Biochemist: This site on phosphoribosylglycinamide formyltransferase from Actinomycetota mixes aromatic rings with lysines and arginines. How does a binder cover the greasy patches without stranding those charges away from water? We start from a 94-residue helical minibinder.

Target: MAFTAKQRASMLDTMRAIALALPEATEELTWGEHINFRVRKKIFCFPGDGDELTVKADPEERVALLGDPRVSPAPYLARGGWVRVQLTSPVDWDEVRELIHTSYRLIAPKKLAAQVE

Starting binder: MSEEERQKEVLKRAIKILARYVEDKESKEILATLETGPDANVGKIMVSLADIVPDEEIMEKVYEVEKKAPEPEKAEEKLEELEEKVEEEIRKRQ

The predicted pose of the binder on its target:
């Protein structure tokens, strides 16, 4: 069952709450096209319209993640270890938070990444 | 040419400049794909560039090009600064 526009907006707000709580994280709407979350200009998450996300995956976990039918290699970004995760009802927000945090730790400067558990 | 197409052309010019800097074959192939391939969105292009450009000062200039791309005269200035930095780094290798 697909999410409604209202549900996707609420899910996007939840992703914002997770991402923007991270040290120095910002939200950008680059060239009016796509929302992305950055730390020190580097993108660590594309939240899409709220019903998917694209993040950099931990290299040691990436193979296991791709075994999940909701997860696929991110177009254009697969060489960098990025995955696309489709969200399905009910959404596991602990899993989403872990994915966002892992991507942030992989992208952010070491001092900032060390602040994130 | 639409405004979106102009902004994308600015980034493609940055990619051409970076192609002179990047030496390994795999990175050159990635840059060629980004320059000539179907419409990748700007965010994905920036992620790919950050992944393959090791010099942080060069990458900072690329981010400035991204930021100023909607303003043609400022974008040109940032492209010139990027090119100057790339040429400086290439000269250091010699």
């Amino acid at each position: 069952m697909a999410f409604t526009a209202k549900q996707r907006a609420s899910m996007l707000d939840t992703m914002r709450a997770i991402a923007l709580a991270l040290p120095e994280a910002t939200e950008e709407l680059t060239w009016g096209e796509h929302i992305n979350f950055r730390v020190r200009k580097k993108i660590f998450c594309f939240p899409g319209d709220g019903d998917e996300l694209t993040v950099k995956a931990d290299p040691e976990e990436r193979v296991a993640l791709l075994g999940d039918p909701r997860v696929s290699p991110a177009p254009y970004l697969a060489r960098g270890g990025w995955v696309r995760v489709q969200l399905t009802s009910p959404v596991d927000w602990d899993e989403v938070r872990e994915l966002i945090h892992t991507s942030y730790r992989l992208i952010a400067p070491k001092k900032l990444a060390a602040q994130v558990e | 040419m639409s405004e979106e197409e102009r902004q994308k052309e600015v980034l493609k010019r940055a990619i051409k400049i970076l192609a002179r800097y990047v030496e390994d074959k795999e990175s050159k192939e990635i840059l060629a794909t980004l320059e000539t391939g179907p419409d990748a969105n700007v965010g994905k292009i920036m992620v790919s560039l950050a992944d393959i450009v090791p010099d942080e000062e060069i990458m900072e200039k690329v981010y400035e090009v991204e930021k100023k791309a909607p303003e043609p005269e400022k974008a040109e200035e940032k492209l010139e600064e990027l090119e100057e930095k790339v040429e400086e780094e290439i000269r250091k290798r010699q």

Structural biologist: We can compare each design with its parent, the best design so far. All structures and binding outcomes here are computed predictions, not measurements.

Biochemist: True or false: Gly43Arg changes predicted binding very little.

Structural biologist: False; it deteriorates sharply. Gly43, in binder helix 3, only grazes the target's Ile43 and Phe46. With arginine, no reliable binding pose emerges, perhaps because a long cation fits poorly there.

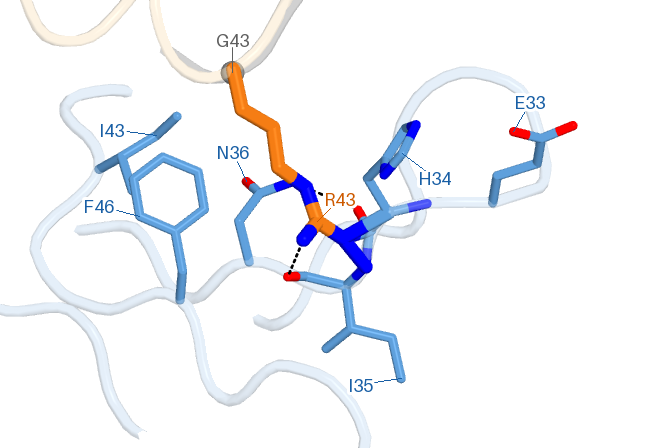
Gly43Arg near target Asn36, Ile43 and Phe46, with the old side chain gray, the new one orange and target residues blue. Each close-up shows one of several predicted models, with close polar atoms joined by dashes; the description keeps to bonds found in a majority of the models.

Biochemist: Does Glu66Pro push affinity up or down?

Structural biologist: Far down, in the prediction. Glu66, in binder helix 4, rests against target Thr30, hydrogen-bonds to Trp31 through a backbone contact and forms a salt bridge with Arg38. Proline removes the charge and may distort the helix; the binder's placement becomes uncertain.

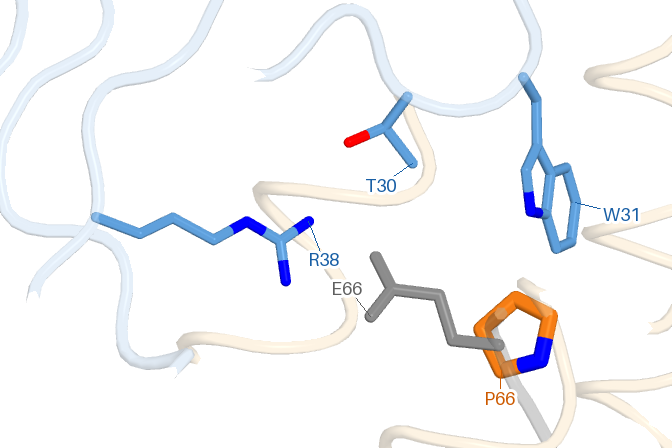
Glu66Pro, overlaid on the parent's pose, near target Thr30, Trp31 and Arg38.

Biochemist: Does Gln7Asn with Val47Arg retain, exceed or fall short of the parent's binding?

Structural biologist: It is predicted to fall far short, with no dependable pose. In the parent, Gln7 of helix 1 touches target Trp31, while Val47 of helix 3 nestles among target Ile43, Phe46, Leu77 and Trp82. Burying a charge there looks costly, but neither mutation is tested alone.

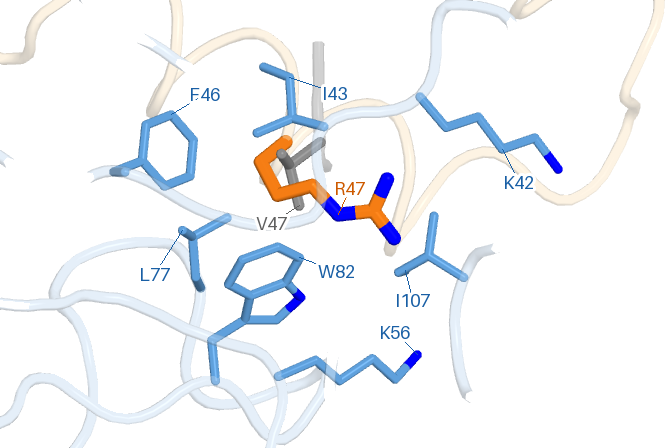
Val47Arg among target Ile43, Phe46, Leu77 and Trp82.

Biochemist: Would you expect Tyr63Phe with Glu66Lys to loosen the binder's hold?

Structural biologist: Yes, the modelled hold loosens greatly, and no clear pose remains. Binder Tyr63, in helix 4, lies against target Lys41. Losing its hydroxyl may matter, as may placing a positive charge opposite target Arg38.

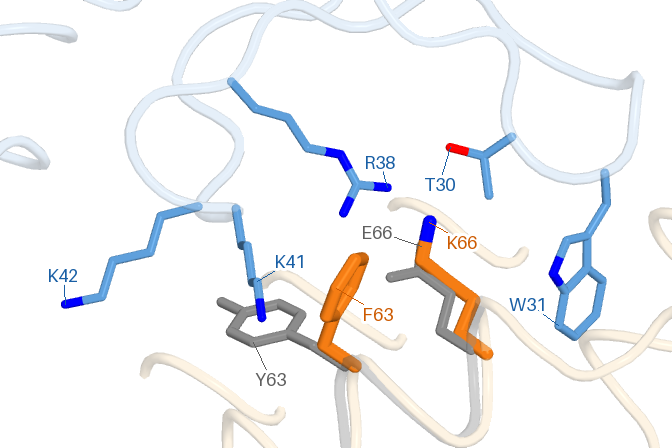
Tyr63Phe and Glu66Lys, overlaid on the parent's pose, near target Arg38 and Lys41.

Biochemist: True or false: Lys44Tyr would favor binding.

Structural biologist: True, by prediction, and this becomes the parent. Binder Lys44, in helix 3, touches target Phe46 and Leu77 but sits near the like charge of Arg84. Tyrosine keeps that packing, adds target Pro75 and hydrogen-bonds to Arg84, plausibly replacing repulsion with attraction. Elsewhere, binder Pro70 meets target Trp31, while binder Asn41 leaves target His34.

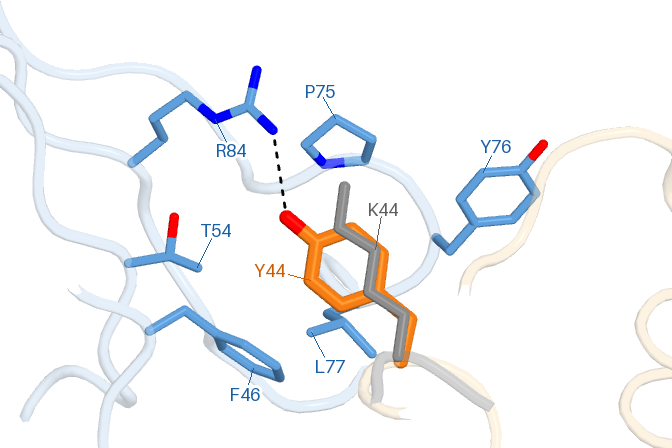
Lys44Tyr near target Phe46, Pro75, Leu77 and Arg84.

Biochemist: True or false: Glu64His changes predicted binding very little.

Structural biologist: True, so the parent stays. Either side chain on helix 4 merely brushes target Lys41, suggesting little is at stake. Binder Glu66 and Pro70 lose some packing without evident cost.

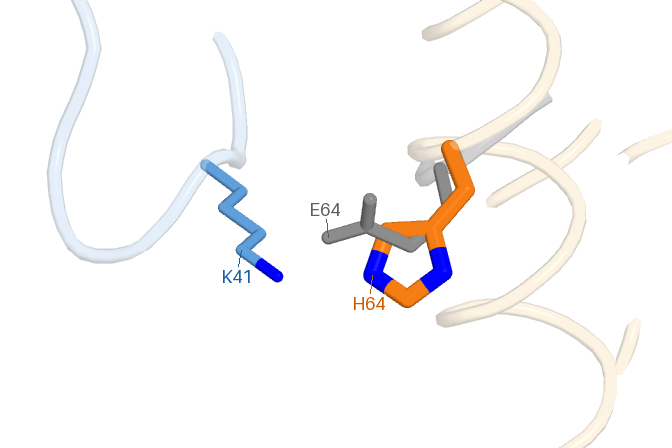
Glu64His beside target Lys41.

Biochemist: What's your opinion of Tyr63Glu: affinity up or down?

Structural biologist: Predicted affinity goes far down. An acid might seem suited to target Lys41, yet it finds no lasting contact where the ring had packed. The salt bridges from binder Glu60 and Glu66 to target Lys41 and Arg38 also vanish, so the ring may help seat helix 4.

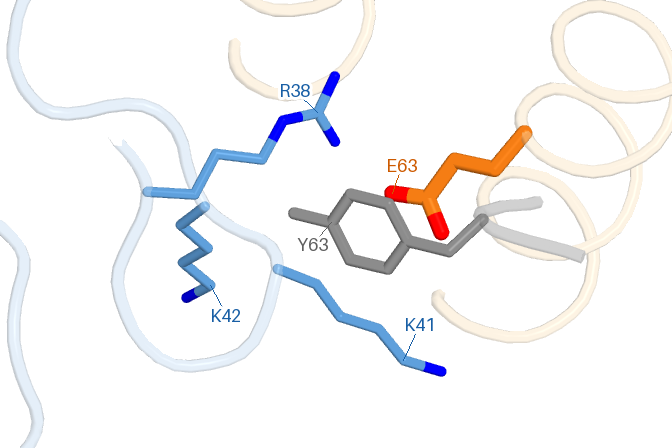
Tyr63Glu near target Arg38, Lys41 and Lys42.

Biochemist: Does Val42Met with Tyr44Phe match, exceed or fall short of the parent?

Structural biologist: Its computed binding falls short. In helix 3, methionine keeps valine's contact with target Trp31 but loses Thr30. Phenylalanine keeps tyrosine's packing and adds target Thr54, but cannot hydrogen-bond to Arg84. Either loss could be responsible.

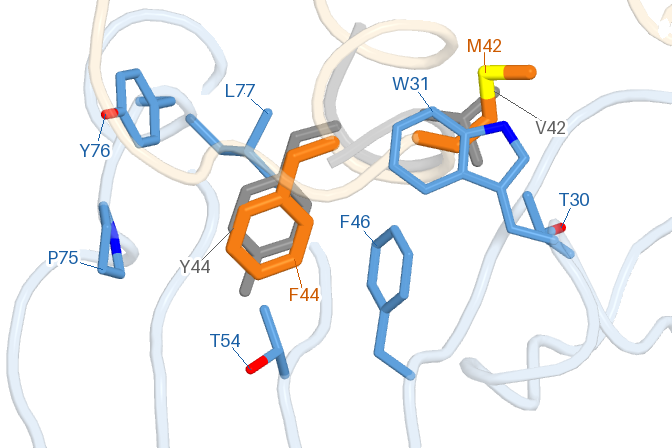
Val42Met and Tyr44Phe near target Thr30, Trp31, Phe46 and Thr54.

Biochemist: Would Leu11Glu loosen the hold?

Structural biologist: Yes, the predicted loss is large. Both residues, in helix 1, touch target Trp31, but a carboxylate is probably a poorer partner for that ring. Contacts with Trp31 rearrange: binder Met46 and Val65 arrive, Gln7 leaves, and Glu66 loses its hydrogen bond.

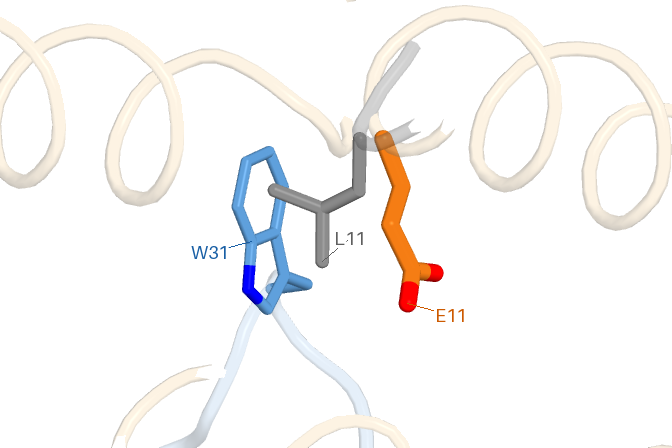
Leu11Glu beside target Trp31, with the parent overlaid on the new pose.

Biochemist: True or false: Glu66Tyr would favor binding.

Structural biologist: False; it is predicted to disfavor binding strongly, leaving no trustworthy pose. Tyrosine cannot replace the salt bridge to target Arg38, and its bulk may fit badly beside Thr30 and Trp31.

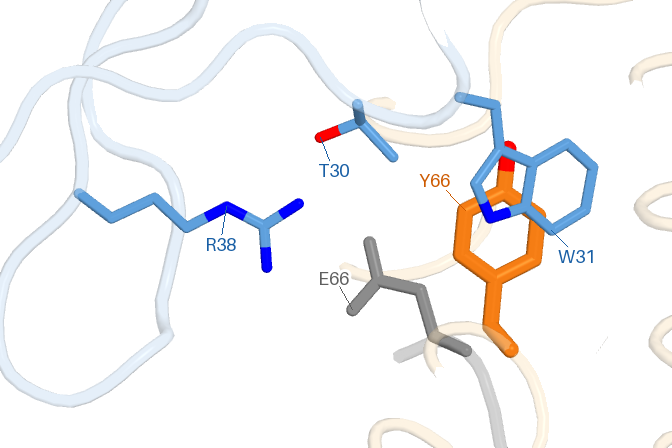
Glu66Tyr, overlaid on the parent's pose, near target Thr30, Trp31 and Arg38.

Biochemist: True or false: Tyr44Glu with Tyr63Lys makes little difference.

Structural biologist: False; modelled binding deteriorates severely, and the pose is unresolved. Two rings go at once, one from target Phe46 and Leu77, the other from Lys41. The new lysine may repel target Lys41, but this pair cannot apportion the blame.

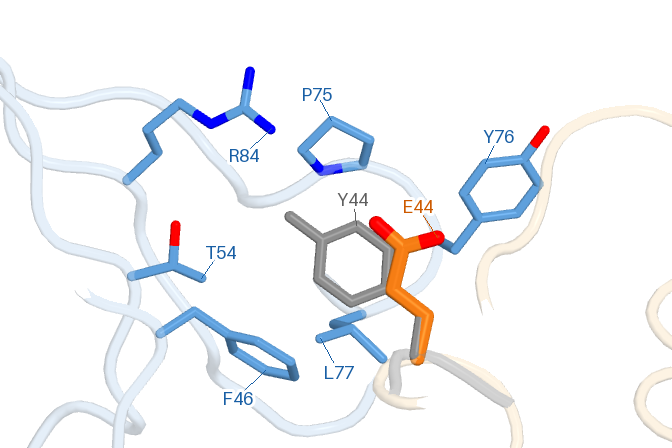
Tyr44Glu, overlaid on the parent's pose, near target Phe46, Leu77 and Arg84.

Biochemist: Which way does Ala40Phe push affinity?

Structural biologist: Neither direction, it seems from the prediction, and alanine stays. Ala40, in a binder loop, touches target Tyr76. Phenylalanine makes no persistent contact, so its extra surface apparently goes unused.

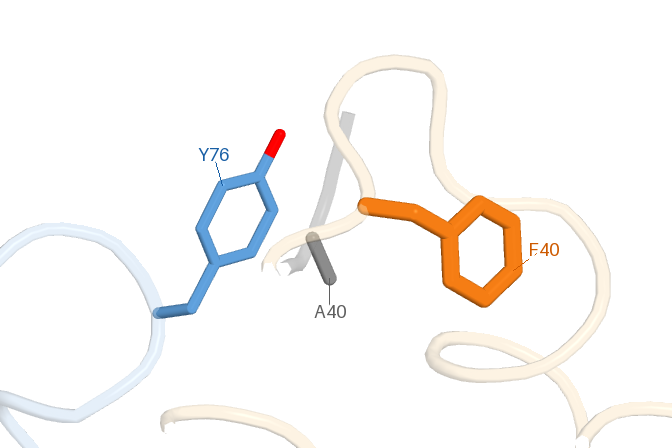
Ala40Phe beside target Tyr76.

Biochemist: Does Tyr63Asp with Glu66Tyr retain, exceed or fall short of the parent's binding?

Structural biologist: It falls far short in the prediction, without a credible pose. The ring against target Lys41 and the acid facing Arg38 are both gone. Glu66Tyr is already damaging alone, so aspartate's share is unknown.

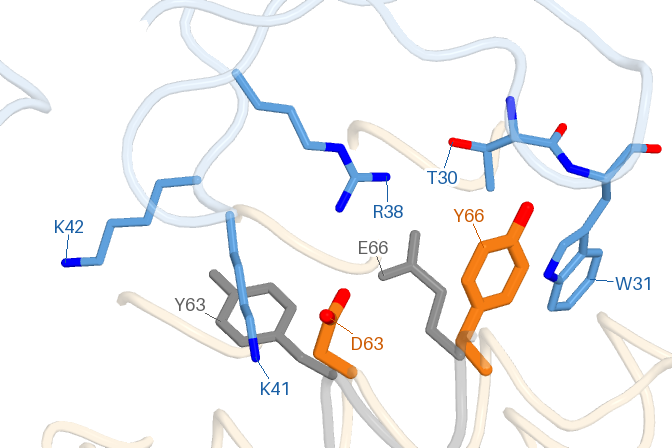
Tyr63Asp and Glu66Tyr, overlaid on the parent's pose, near target Arg38 and Lys41.

Biochemist: Would you expect Tyr63Trp to loosen the hold?

Structural biologist: No, the computed hold is about unchanged, and the parent stays. Tryptophan still lies against target Lys41 and also reaches Lys42. Either ring presumably offers a flat face to lysine's hydrocarbon stem.

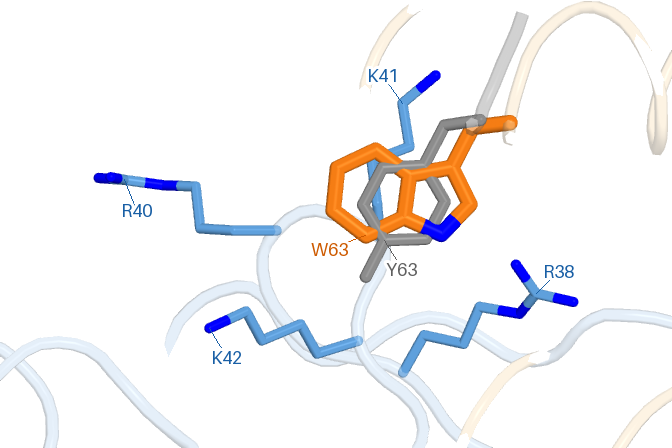
Tyr63Trp near target Lys41 and Lys42.

Biochemist: True or false: Asp51Glu would favor binding.

Structural biologist: True; predicted binding improves, and the mutation is carried forward. Asp51, in binder helix 3, scarcely reaches target Gly80 and Trp82. Glutamate forms a salt bridge with target Lys56 and a hydrogen bond to Trp82. The charge is the same, so one extra methylene probably supplies the reach.

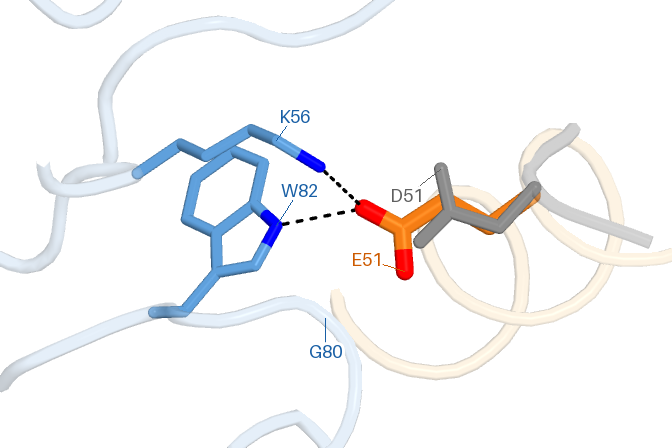
Asp51Glu near target Lys56, Gly80 and Trp82.

Biochemist: True or false: Gly37Asp with Gly43Asp changes binding very little.

Structural biologist: False; computed binding improves, giving a new parent. Both glycines make only glancing contact. Now Asp37, in a binder loop, lies against target Tyr76 and hydrogen-bonds to it, while binder Asp43 hydrogen-bonds to target Asn36 and touches Phe46. Binder Leu34 and Asn41 also pick up target Tyr76 and His34, respectively, though binder Ile30 leaves target Arg79. Either aspartate could drive the gain, but position 43 evidently has room for a short acid.

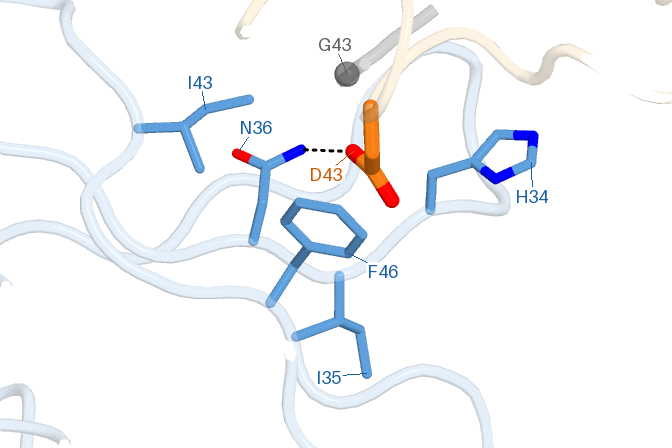
Gly43Asp near target Asn36, Ile43 and Phe46.

Biochemist: Does Gln7Glu with Glu26Asp move affinity up or down?

Structural biologist: Neither, by prediction, so the parent stands. Binder residue 7 still touches target Trp31, and either acid at position 26, in helix 2, forms a salt bridge with target Arg79.

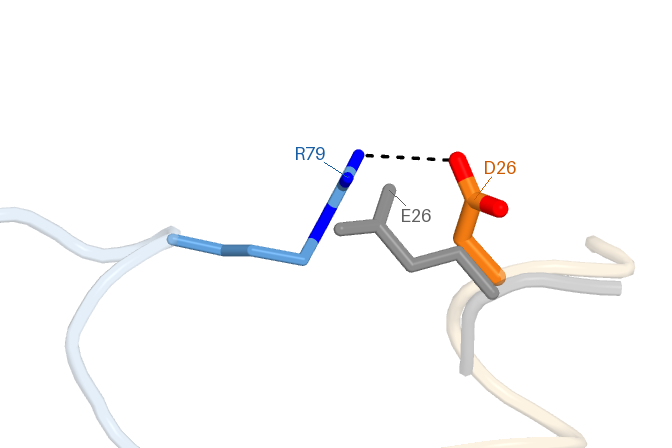
Glu26Asp beside target Arg79.

Biochemist: Does Ala40Met retain, exceed or fall short of the parent's binding?

Structural biologist: It is predicted to fall far short. Methionine gives up alanine's contact with target Tyr76, and binder Asn41 loses target His34. Phenylalanine also loses Tyr76, harmlessly, in an earlier parent, so the contacts don't explain so large a drop.

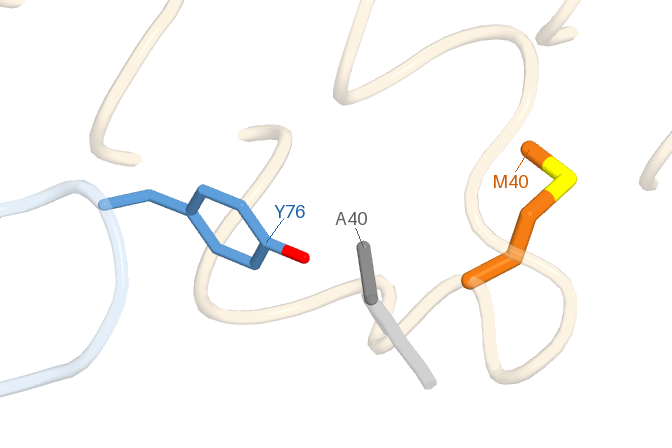
Ala40Met beside target Tyr76.

Biochemist: Would Tyr44Glu alone loosen the hold?

Structural biologist: No, the modelled hold is about the same, and tyrosine stays. Glutamate loses target Pro75 and Leu77 but keeps Phe46 and Tyr76, and a salt bridge with Arg84 may compensate. That casts suspicion on Tyr63Lys in the earlier pair, although the parent has since changed.

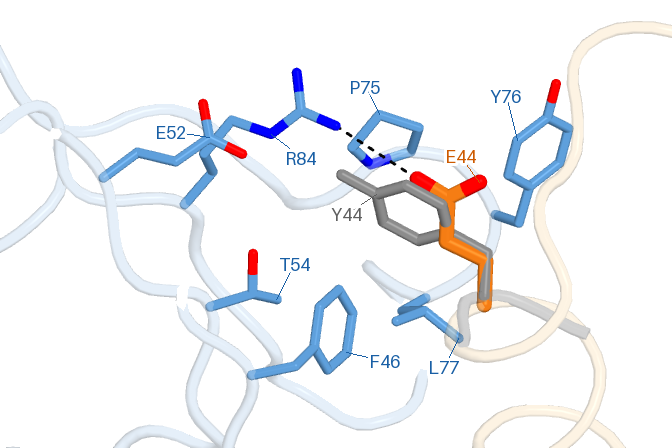
Tyr44Glu near target Phe46, Tyr76 and Arg84.

Biochemist: Which design comes out best?

Structural biologist: The one carrying Lys44Tyr, Asp51Glu, Gly37Asp and Gly43Asp. Its predicted binding is far better than the starting binder's, and its interface is modelled with confidence.

Final binder: MSEEERQKEVLKRAIKILARYVEDKESKEILATLETDPDANVDYIMVSLAEIVPDEEIMEKVYEVEKKAPEPEKAEEKLEELEEKVEEEIRKRQ

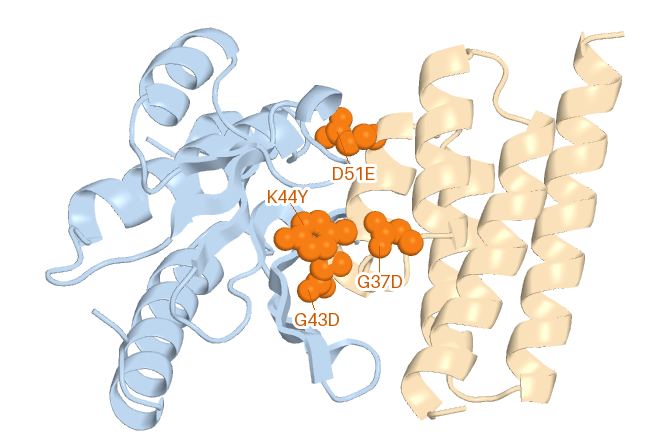
The final complex, with the target pale blue, the binder pale orange and side chains that differ from the start as orange spheres.

Biochemist: So what does this target want from a binder?

Structural biologist: The predictions favor nonpolar packing bordered by well-placed acids. Binder Leu11 and Val42 cover target Trp31, and binder Val47 sits in the hydrophobic patch around target Phe46. Binder position 63 favors an aromatic ring, tyrosine or tryptophan, against target Lys41. Position 44 takes tyrosine or glutamate, both able to pack and engage target Arg84.

Among the binder's acids, Glu66 pairs with target Arg38, Glu51 reaches target Lys56, and either acid at 26 meets target Arg79. Aspartates at 37 and 43, favored as a pair, add hydrogen bonds.

The predictions argue against replacing binder Glu66, and against glutamate at 11 or 63, arginine at 43, lysine at 44 and methionine at 40. Arginine at 47 is also suspect. Negative charge seems to help where it reaches a partner, but the target's positive residues do not make it welcome everywhere.